# Tuning a helical minibinder against ADP-ribosylation factor-like protein 16

An arginine on a loop, right beside a stretch of hydrophobic helix surface, is the landmark of this site. The target is ADP-ribosylation factor-like protein 16 from Homosclerophorida, and the binder has 65 residues. All structures and binding effects here are inferred by computation, not observed.

Target sequence: MCLLLGVRGVGKTLLLKQLQAVLSGEQVNQKETPPTIPTVGTNLVTLKFGKKTCTVRELGGCMAPIWNSYFKGVTHLIFMIDLAHRQQVAASCIELLNSLSSNDLQEVRVLILFNKIDIEVPVGMTFTEISSILRLDDIMSTSPQTVDVLHCSAIRGDGLSEVVQWLETHASHN

Starting binder: MSEEEYIYKLKFLAIMLAIFKDQLEFAKEDGWSDEELIEEAIEFAKKFIKDLRNLIKEYEEEEKK

This is the structural model for those sequences.
Amino acid sequence: MCLLLGVRGVGKTLLLKQLQAVLSGEQVNQKETPPTIPTVGTNLVTLKFGKKTCTVRELGGCMAPIWNSYFKGVTHLIFMIDLAHRQQVAASCIELLNSLSSNDLQEVRVLILFNKIDIEVPVGMTFTEISSILRLDDIMSTSPQTVDVLHCSAIRGDGLSEVVQWLETHASHN
Amino acid sequence: MSEEEYIYKLKFLAIMLAIFKDQLEFAKEDGWSDEELIEEAIEFAKKFIKDLRNLIKEYEEEEKK
Repeated sequence: MCLLLGVRGVGKTLLLKQLQAVLSGEQVNQKETPPTIPTVGTNLVTLKFGKKTCTVRELGGCMAPIWNSYFKGVTHLIFMIDLAHRQQVAASCIELLNSLSSNDLQEVRVLILFNKIDIEVPVGMTFTEISSILRLDDIMSTSPQTVDVLHCSAIRGDGLSEVVQWLETHASHN
Repeated sequence: MSEEEYIYKLKFLAIMLAIFKDQLEFAKEDGWSDEELIEEAIEFAKKFIKDLRNLIKEYEEEEKK
């Protein structure tokens, strides 16, 4: 079981739809996936990589206080962070660290997924400044989990093949 | 709880504290009122103290066994 977490509005539901499109061989269609209301509750998707499958559970960002009730049996975690909203970046990292501190997630493989790489930062904030807020180096050096990092744009489809490859290589099974 | 597990969870709490300090500074720069900043700080502090106490208690109970 792979768990997909992130604060509200980071693009989790759109990511899942786009991953399904890539796996089915359909063209990524940005017009078919307009902005939607925040996910309430959970969403369960099975991704197929030929004979291999991976089940992904998306949790709504508003459910953050109870995310931990879904941690048992999780082997892989995707934690999405939205680069377009600096105020949410710090909050996202706090929720990431809260999740990684759970006894149920000590042996999971983690993907930190930065979304919306296609959006220019409208305030003079650099990637160096954003990375400092995230304390990413400290998190990765401290974490007992295996942590990988990828970048994507769920809207444009950039970086999605790398996410598919990560899921197929690490999270899928027959 | 192993000593290794206790140490990295303490480090996570320290990292969370550093990140929260930055979050408050950004909120102040973005024009949040003193009242809003204080409310957030109290909320964070209550959770942080609870988590730290629970972590210490869990480690000490393991040592007694």

That arginine is the target's Arg135, and it begins in a salt bridge with binder Asp22. Along the same binder helix, Phe12, Ile15, Met16 and Ile19 all pack against target Leu97. Every mutation below is in the binder, and each candidate is built on and compared with the running best, initially the starting design.

## Candidate 1

For p.Phe12Trp, p.Phe20Met, p.Asp22Ser and p.Glu58Ser, the model expects binding to fall sharply. No reliable pose emerges, so explanations are guesses: tryptophan may crowd the space Phe12 fills between target Leu97 and Pro144, and serine lacks the charge to pair with Arg135.

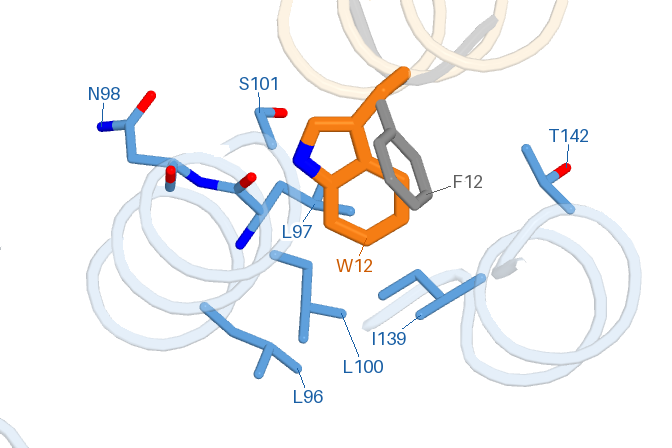
p.Phe12Trp overlaid on the earlier pose near target Leu97, Leu100 and Thr142, with the old side chain gray, the new one orange and target residues blue. The close-ups each come from a single predicted structure, whose polar contacts are dashed; a bond that most other predictions lack is treated as absent in the text.

## Candidate 2

Taken as a set, p.Phe20Trp, p.Gln23Lys and p.Asp30Glu appear binding-neutral in the model. Lys23 extends from target Ala90 to Gln87 and Ala91, but Trp20 only grazes Ile94 and Glu30 loses the salt bridge to target Arg86. Gains and losses may cancel, and the starting design stays.

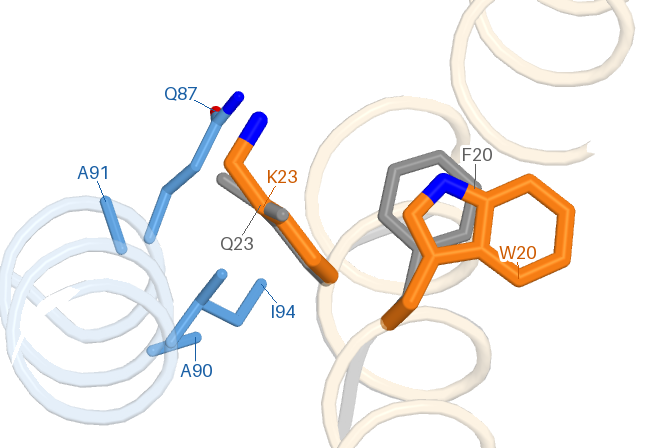
p.Gln23Lys and p.Phe20Trp with target Gln87, Ala90, Ala91 and Ile94.

## Candidate 3

In silico, p.Lys9Asn, p.Phe12Glu and p.Asp22Thr should lower affinity greatly. The binder finds no dependable placement. Plausibly, a carboxylate is unwelcome beside target Leu97 and Leu100, while Lys9's hydrogen bonds to target Ser101 and Asn103 and the Arg135 salt bridge are also at risk.

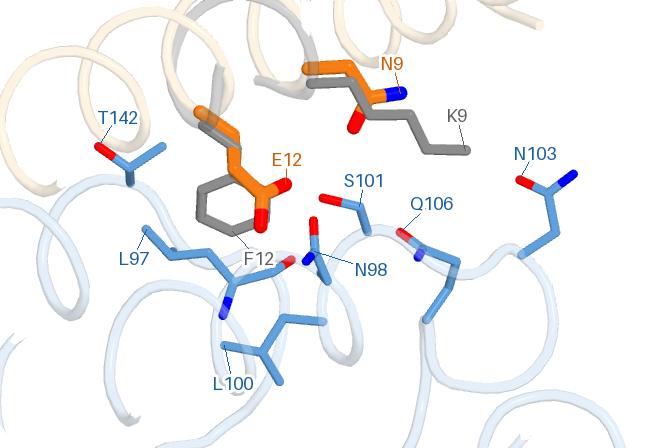
p.Phe12Glu and p.Lys9Asn overlaid on the earlier pose near target Leu97, Ser101 and Asn103.

## Candidate 4

Modeling suggests that with p.Lys9Tyr, p.Ile15Glu and p.Asp30Glu the binder loses much of its affinity. The pose is uncertain. Ile15 packs on target Leu97, Asp138 and Ile139, so glutamate there could both bury a charge and repel the aspartate.

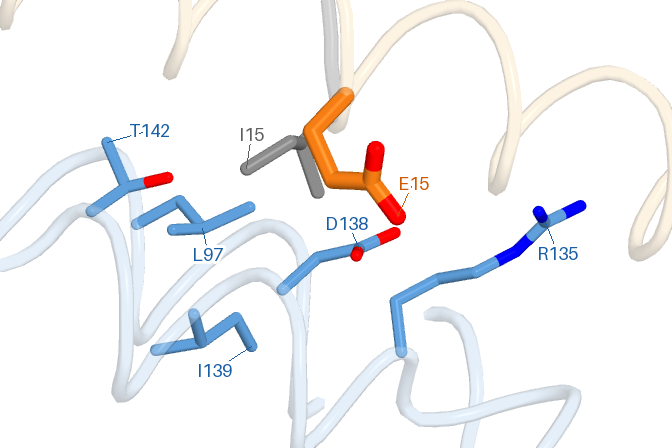
p.Ile15Glu overlaid on the earlier pose near target Leu97, Asp138 and Ile139.

## Candidate 5

Under p.Tyr8Phe, p.Lys9His and p.Phe12Tyr, predicted affinity goes far down. These look mild, yet no convincing complex forms. Position 8 gives up the hydroxyl that presumably bonds to target Gln106, while position 12 adds one in largely nonpolar surroundings.

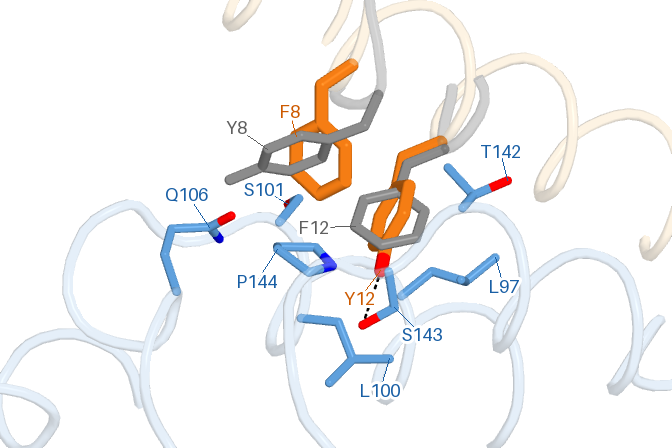
p.Phe12Tyr and p.Tyr8Phe with target Leu100, Gln106 and Pro144.

## Candidate 6

For p.Tyr8Gln, p.Lys9Phe, p.Phe20Pro and p.Phe26Tyr, the model expects binding to drop steeply. With no settled pose to inspect, I suspect the proline, which removes the ring lying on target Ile94 and tends to break helices.

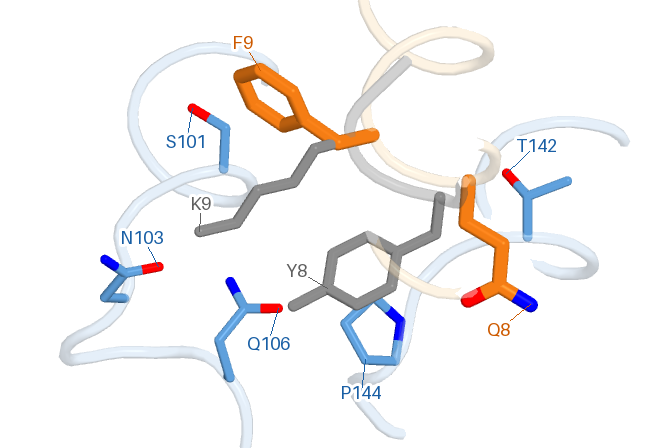
p.Lys9Phe and p.Tyr8Gln with target Ser101, Asn103 and Gln106.

## Candidate 7

Together, p.Tyr8Val, p.Phe12Ile and p.Ala18Ile appear to disfavor modeled binding. The docking is unresolved. Both rings that touch target Pro144 are gone, and adding β-branched residues may also weaken the helix.

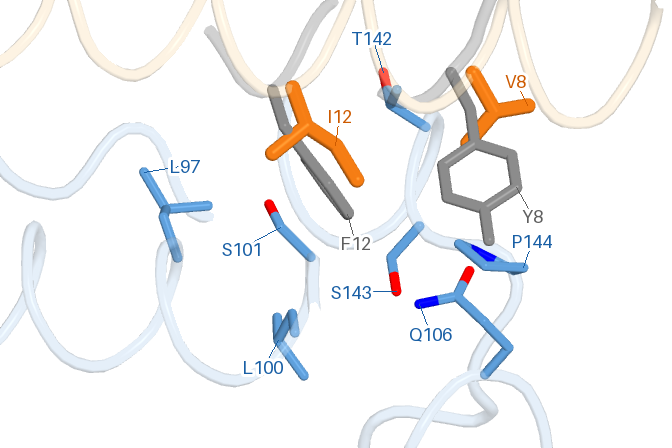
p.Phe12Ile and p.Tyr8Val with target Leu97, Gln106 and Pro144.

## Candidate 8

In silico, p.Tyr8Phe, p.Phe12Tyr, p.Phe20Met and p.Phe26Met should cut affinity heavily. No trustworthy pose results. The first two also appear in candidate 5, which casts suspicion on that pair, though ring contacts with target Ile94 and Ile133 change too.

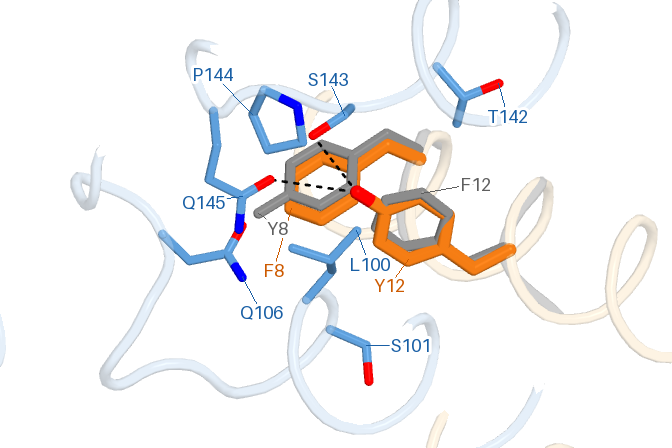
p.Phe12Tyr and p.Tyr8Phe with target Gln106, Thr142 and Pro144.

## Candidate 9

Modeling suggests that with p.Lys9Arg, p.Phe12Asn, p.Met16Gln and p.Gln23Leu the binder loses affinity. Its placement is unclear. Making positions 12 and 16 polar together may strip too much hydrophobic cover from target Leu97 in the starting arrangement.

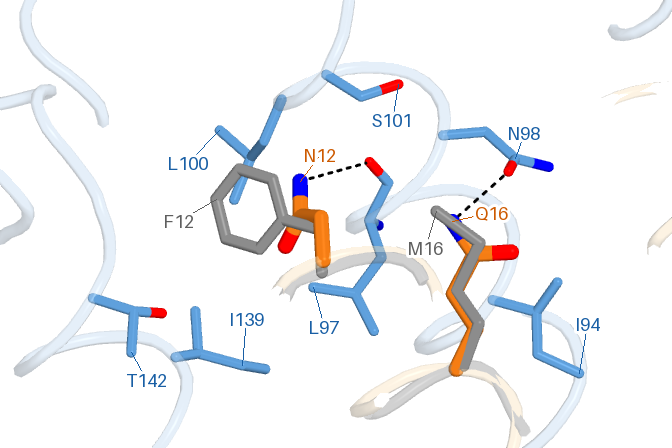
p.Phe12Asn and p.Met16Gln with target Leu97, Asn98 and Leu100.

## Candidate 10

Under p.Ile19Ala, p.Asp22Glu, p.Gln23Asp and p.Phe26Tyr, computed affinity goes down sharply. The model cannot seat the binder reliably. Alanine probably leaves a gap where Ile19 meets target Ala90, Cys93 and Ile94, and Asp23 brings charge to the same nonpolar patch.

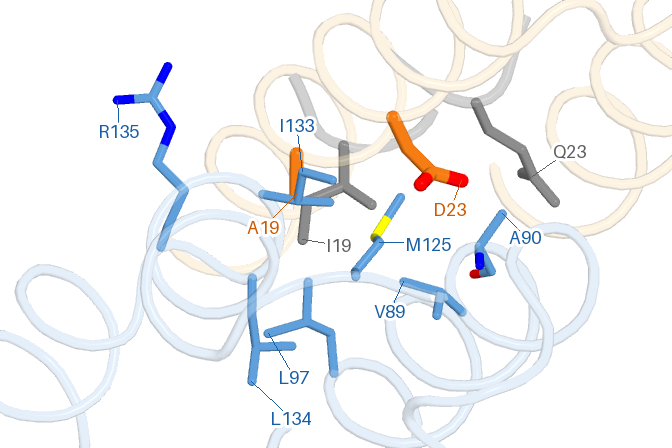
p.Ile19Ala and p.Gln23Asp with target Ala90, Leu97 and Arg135.

## Candidate 11

For p.Ile15Val, p.Ala18Ile, p.Ile19Leu and p.Phe20Trp, the model expects binding to fall. All remain hydrophobic, yet no firm pose appears. Shape may matter against target Ile94 and Leu97, but the contacts cannot identify a cause.

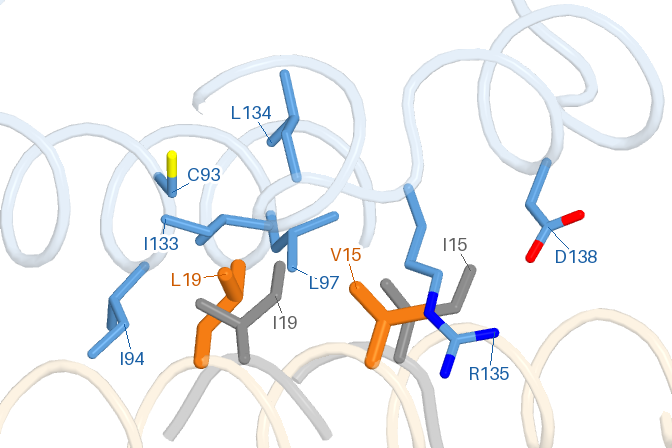
p.Ile19Leu and p.Ile15Val with target Ile94, Leu97 and Arg135.

## Candidate 12

As a group, p.Tyr8Arg, p.Ile19Val, p.Trp32Tyr and p.Glu62Ser appear to disfavor predicted binding. The pose is again doubtful. Valine offers less bulk to target Cys93 and Ile94, perhaps with nothing to compensate. Binder Trp32 and Glu62 have no stable target contacts to lose.

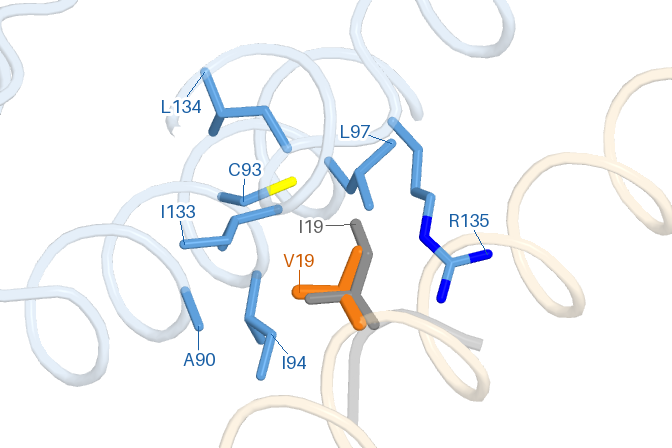
p.Ile19Val with target Ala90, Cys93, Ile94 and Leu97.

## Candidate 13

In silico, p.Tyr8Arg, p.Ile19Val and p.Gln23Leu should raise affinity greatly. This becomes the running best, carrying all three forward.

The binder shifts. Leu23 now packs on target Cys93, Ile94, Leu97 and Ile133, where glutamine reached only Ala90, and Val19 moves onto Leu97 and Leu134 while keeping Arg135. Binder Phe26 and Trp32 pick up target Ala90. At the other end, Arg8 just brushes target Thr142 and Lys9 loses its hydrogen bonds.

Leucine suits this greasy patch, but it is also in candidate 9, and the other two mutations are in candidate 12. The benefit therefore seems to depend on the combination.

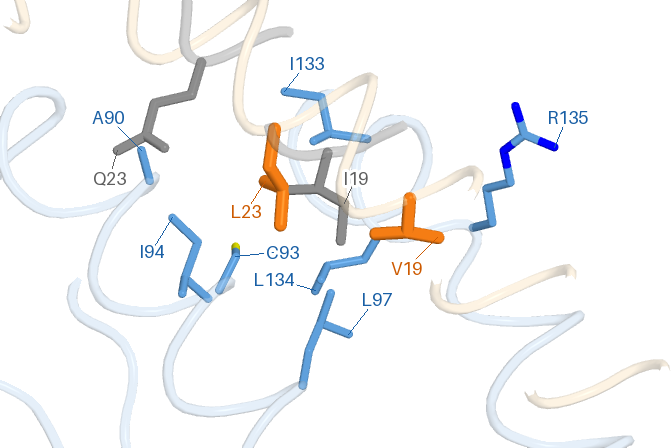
p.Ile19Val and p.Gln23Leu with target Cys93, Ile94, Leu97 and Leu134.

## Candidate 14

Modeling suggests that with p.Ile15Phe, p.Val19Thr, p.Glu40Gln and p.Asp51Ala the binder loses a great deal of affinity. Phe15 trades target Thr142 for Arg135, while Thr19 loses Arg135 and places a hydroxyl by Leu97 and Leu134, a likely desolvation cost. Gln40 packs on target Ile94, and Ala51 drops a faint Ser101 contact.

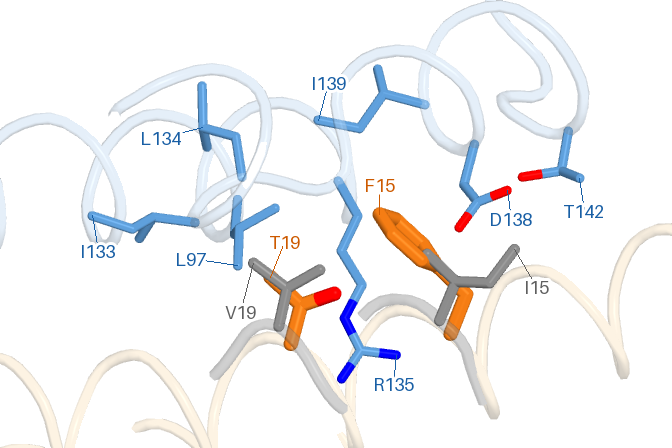
p.Val19Thr and p.Ile15Phe with target Leu97, Leu134, Arg135 and Asp138.

## Candidate 15

Under p.Phe12Asn, p.Glu43Arg and p.Phe48His, predicted affinity goes up, and all three enter the running best. Since the shift, Phe12 has touched only target Thr142, Ser143 and Pro144, so asparagine plausibly fits better now than in candidate 9. It hydrogen-bonds to Thr142.

Arg43 gives the binder's second helix a salt bridge to target Glu95 and packing on Asn98, where glutamate made no lasting contact. Binder Met16 gains target Leu100, and His48 stays off the interface. The credit cannot be divided.

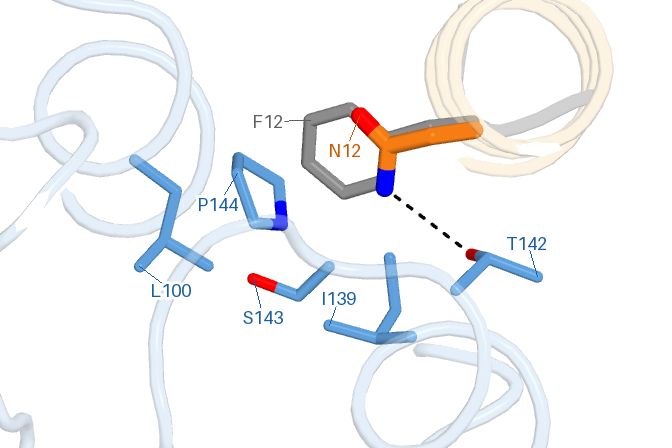
p.Phe12Asn with target Thr142, Ser143 and Pro144.

## Candidate 16

For p.Met16Arg, p.Phe20Trp and p.Leu23Phe, the model expects binding to fall steeply. No credible pose remains. All three original side chains pack on target Leu97, so a charge and two larger rings probably disrupt that cluster.

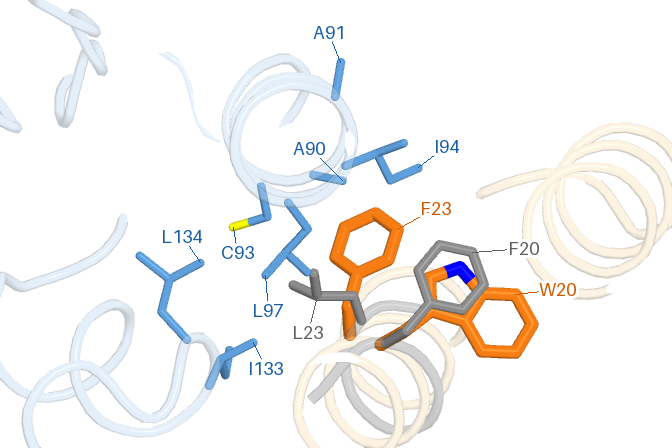
p.Leu23Phe and p.Phe20Trp with target Cys93, Ile94 and Leu97.

## Candidate 17

Taken together, p.Lys11Arg, p.Leu23Arg and p.Phe44Met appear to disfavor modeled binding strongly. The binder has no clear placement. Lys11 and Phe44 make only glancing contacts, so Arg23 is the likeliest cause. Candidate 2 tolerates lysine there, but before the shift sets this position among target Cys93, Ile94 and Leu97.

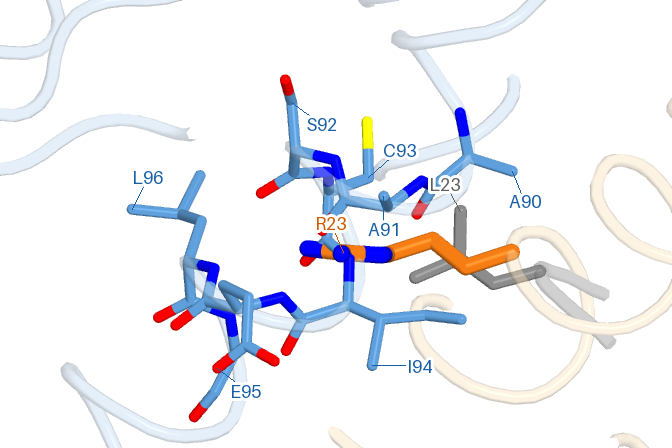
p.Leu23Arg overlaid on the earlier pose near target Cys93, Ile94 and Leu97.

## Candidate 18

In silico, p.Val19Arg, p.Trp32Phe and p.Glu40Pro should lower affinity. Arg19 keeps target Leu97 but swaps Leu134 and Arg135 for Ile139, perhaps repelled by the target's arginine. The pose moves: Phe32 reaches target Gln87, Pro40 meets Glu95 and Asn98, and binder Asp30 pairs with Arg86. These gains apparently do not offset binder Arg8 and Asn12 losing their hold around target Thr142.

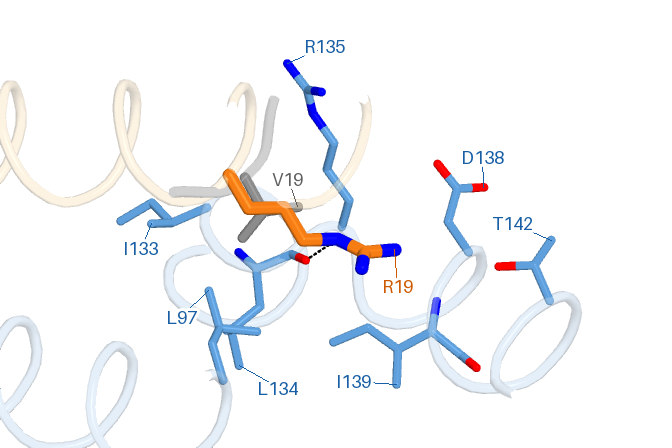
p.Val19Arg with target Leu97, Leu134, Arg135 and Ile139.

## Candidate 19

Modeling suggests that with p.Lys9Arg, p.Phe26Met, p.Trp32Leu and p.Glu40Ala the binder gains affinity, and all four are kept. Ala40 removes a negative charge near target Glu95, packs against that residue and hydrogen-bonds through its backbone to Asn98. Leu32 moves to target Gln87, while binder Leu37 takes over Ala90 and Ala91 from the old tryptophan. Binder Glu36 also pairs with the target's Arg8.

Met26 keeps target Val89, Ala90 and Met125 but loses Arg86 and Ile133, and Arg9 makes no persistent contact. Binder Met16, Phe20 and Leu23 leave target Leu97. Closer engagement of the second helix may outweigh those losses, though no mutation is isolated.

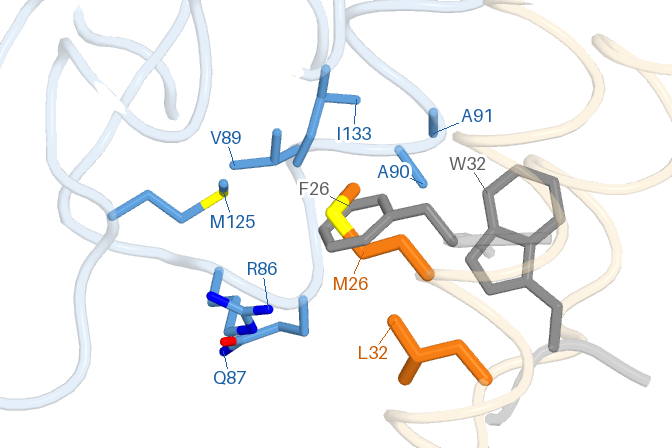
p.Phe26Met and p.Trp32Leu with target Gln87, Val89, Ala90 and Met125.

## The overall best design

Candidate 19 is the overall best, combining the mutations of candidates 13, 15 and 19. It is predicted to bind far better than the start, with a confidently modeled interface.

Final binder: MSEEEYIRRLKNLAIMLAVFKDLLEMAKEDGLSDEELIEAAIRFAKKHIKDLRNLIKEYEEEEKK

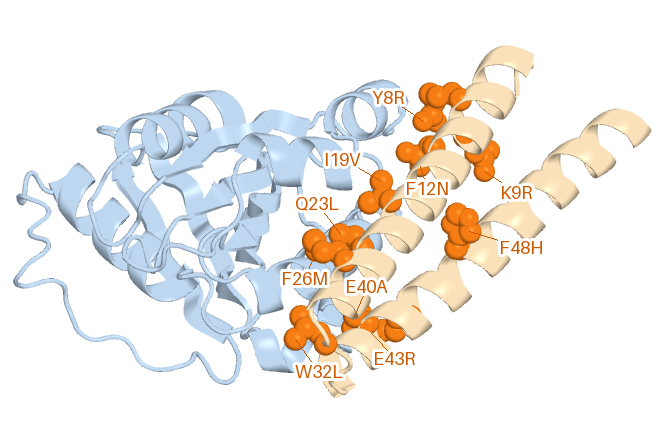
The final complex, with the target pale blue, the binder pale orange and side chains that differ from the start as orange spheres.

## What this target wants

The predictions favor a hydrophobic center of moderately sized side chains: binder Val19 against target Leu97 and Leu134, Leu23 against Cys93, Ile94 and Ile133, and Ile15, Met16, Phe20 and Met26 around them. Polar partners belong at the edges, with binder Asp22 and Asp30 facing target Arg135 and Arg86, and binder Arg8 and Asn12 hydrogen-bonding to Thr142.

On the second helix, they favor a small neutral residue at 40 and a positive one at 43, both by target Glu95. Binder Leu37 and Phe44 add nonpolar packing, Glu36 pairs with target Arg8, and Lys47 bonds to target Ser101 and Asn103.

In the final pose, the predictions argue against charged or polar groups at binder positions 15, 16, 19 and 23, and against aromatic rings at 15 and 23. These preferences are inferred from grouped mutations and depend on context: the same substitution can appear in both a gain and a loss.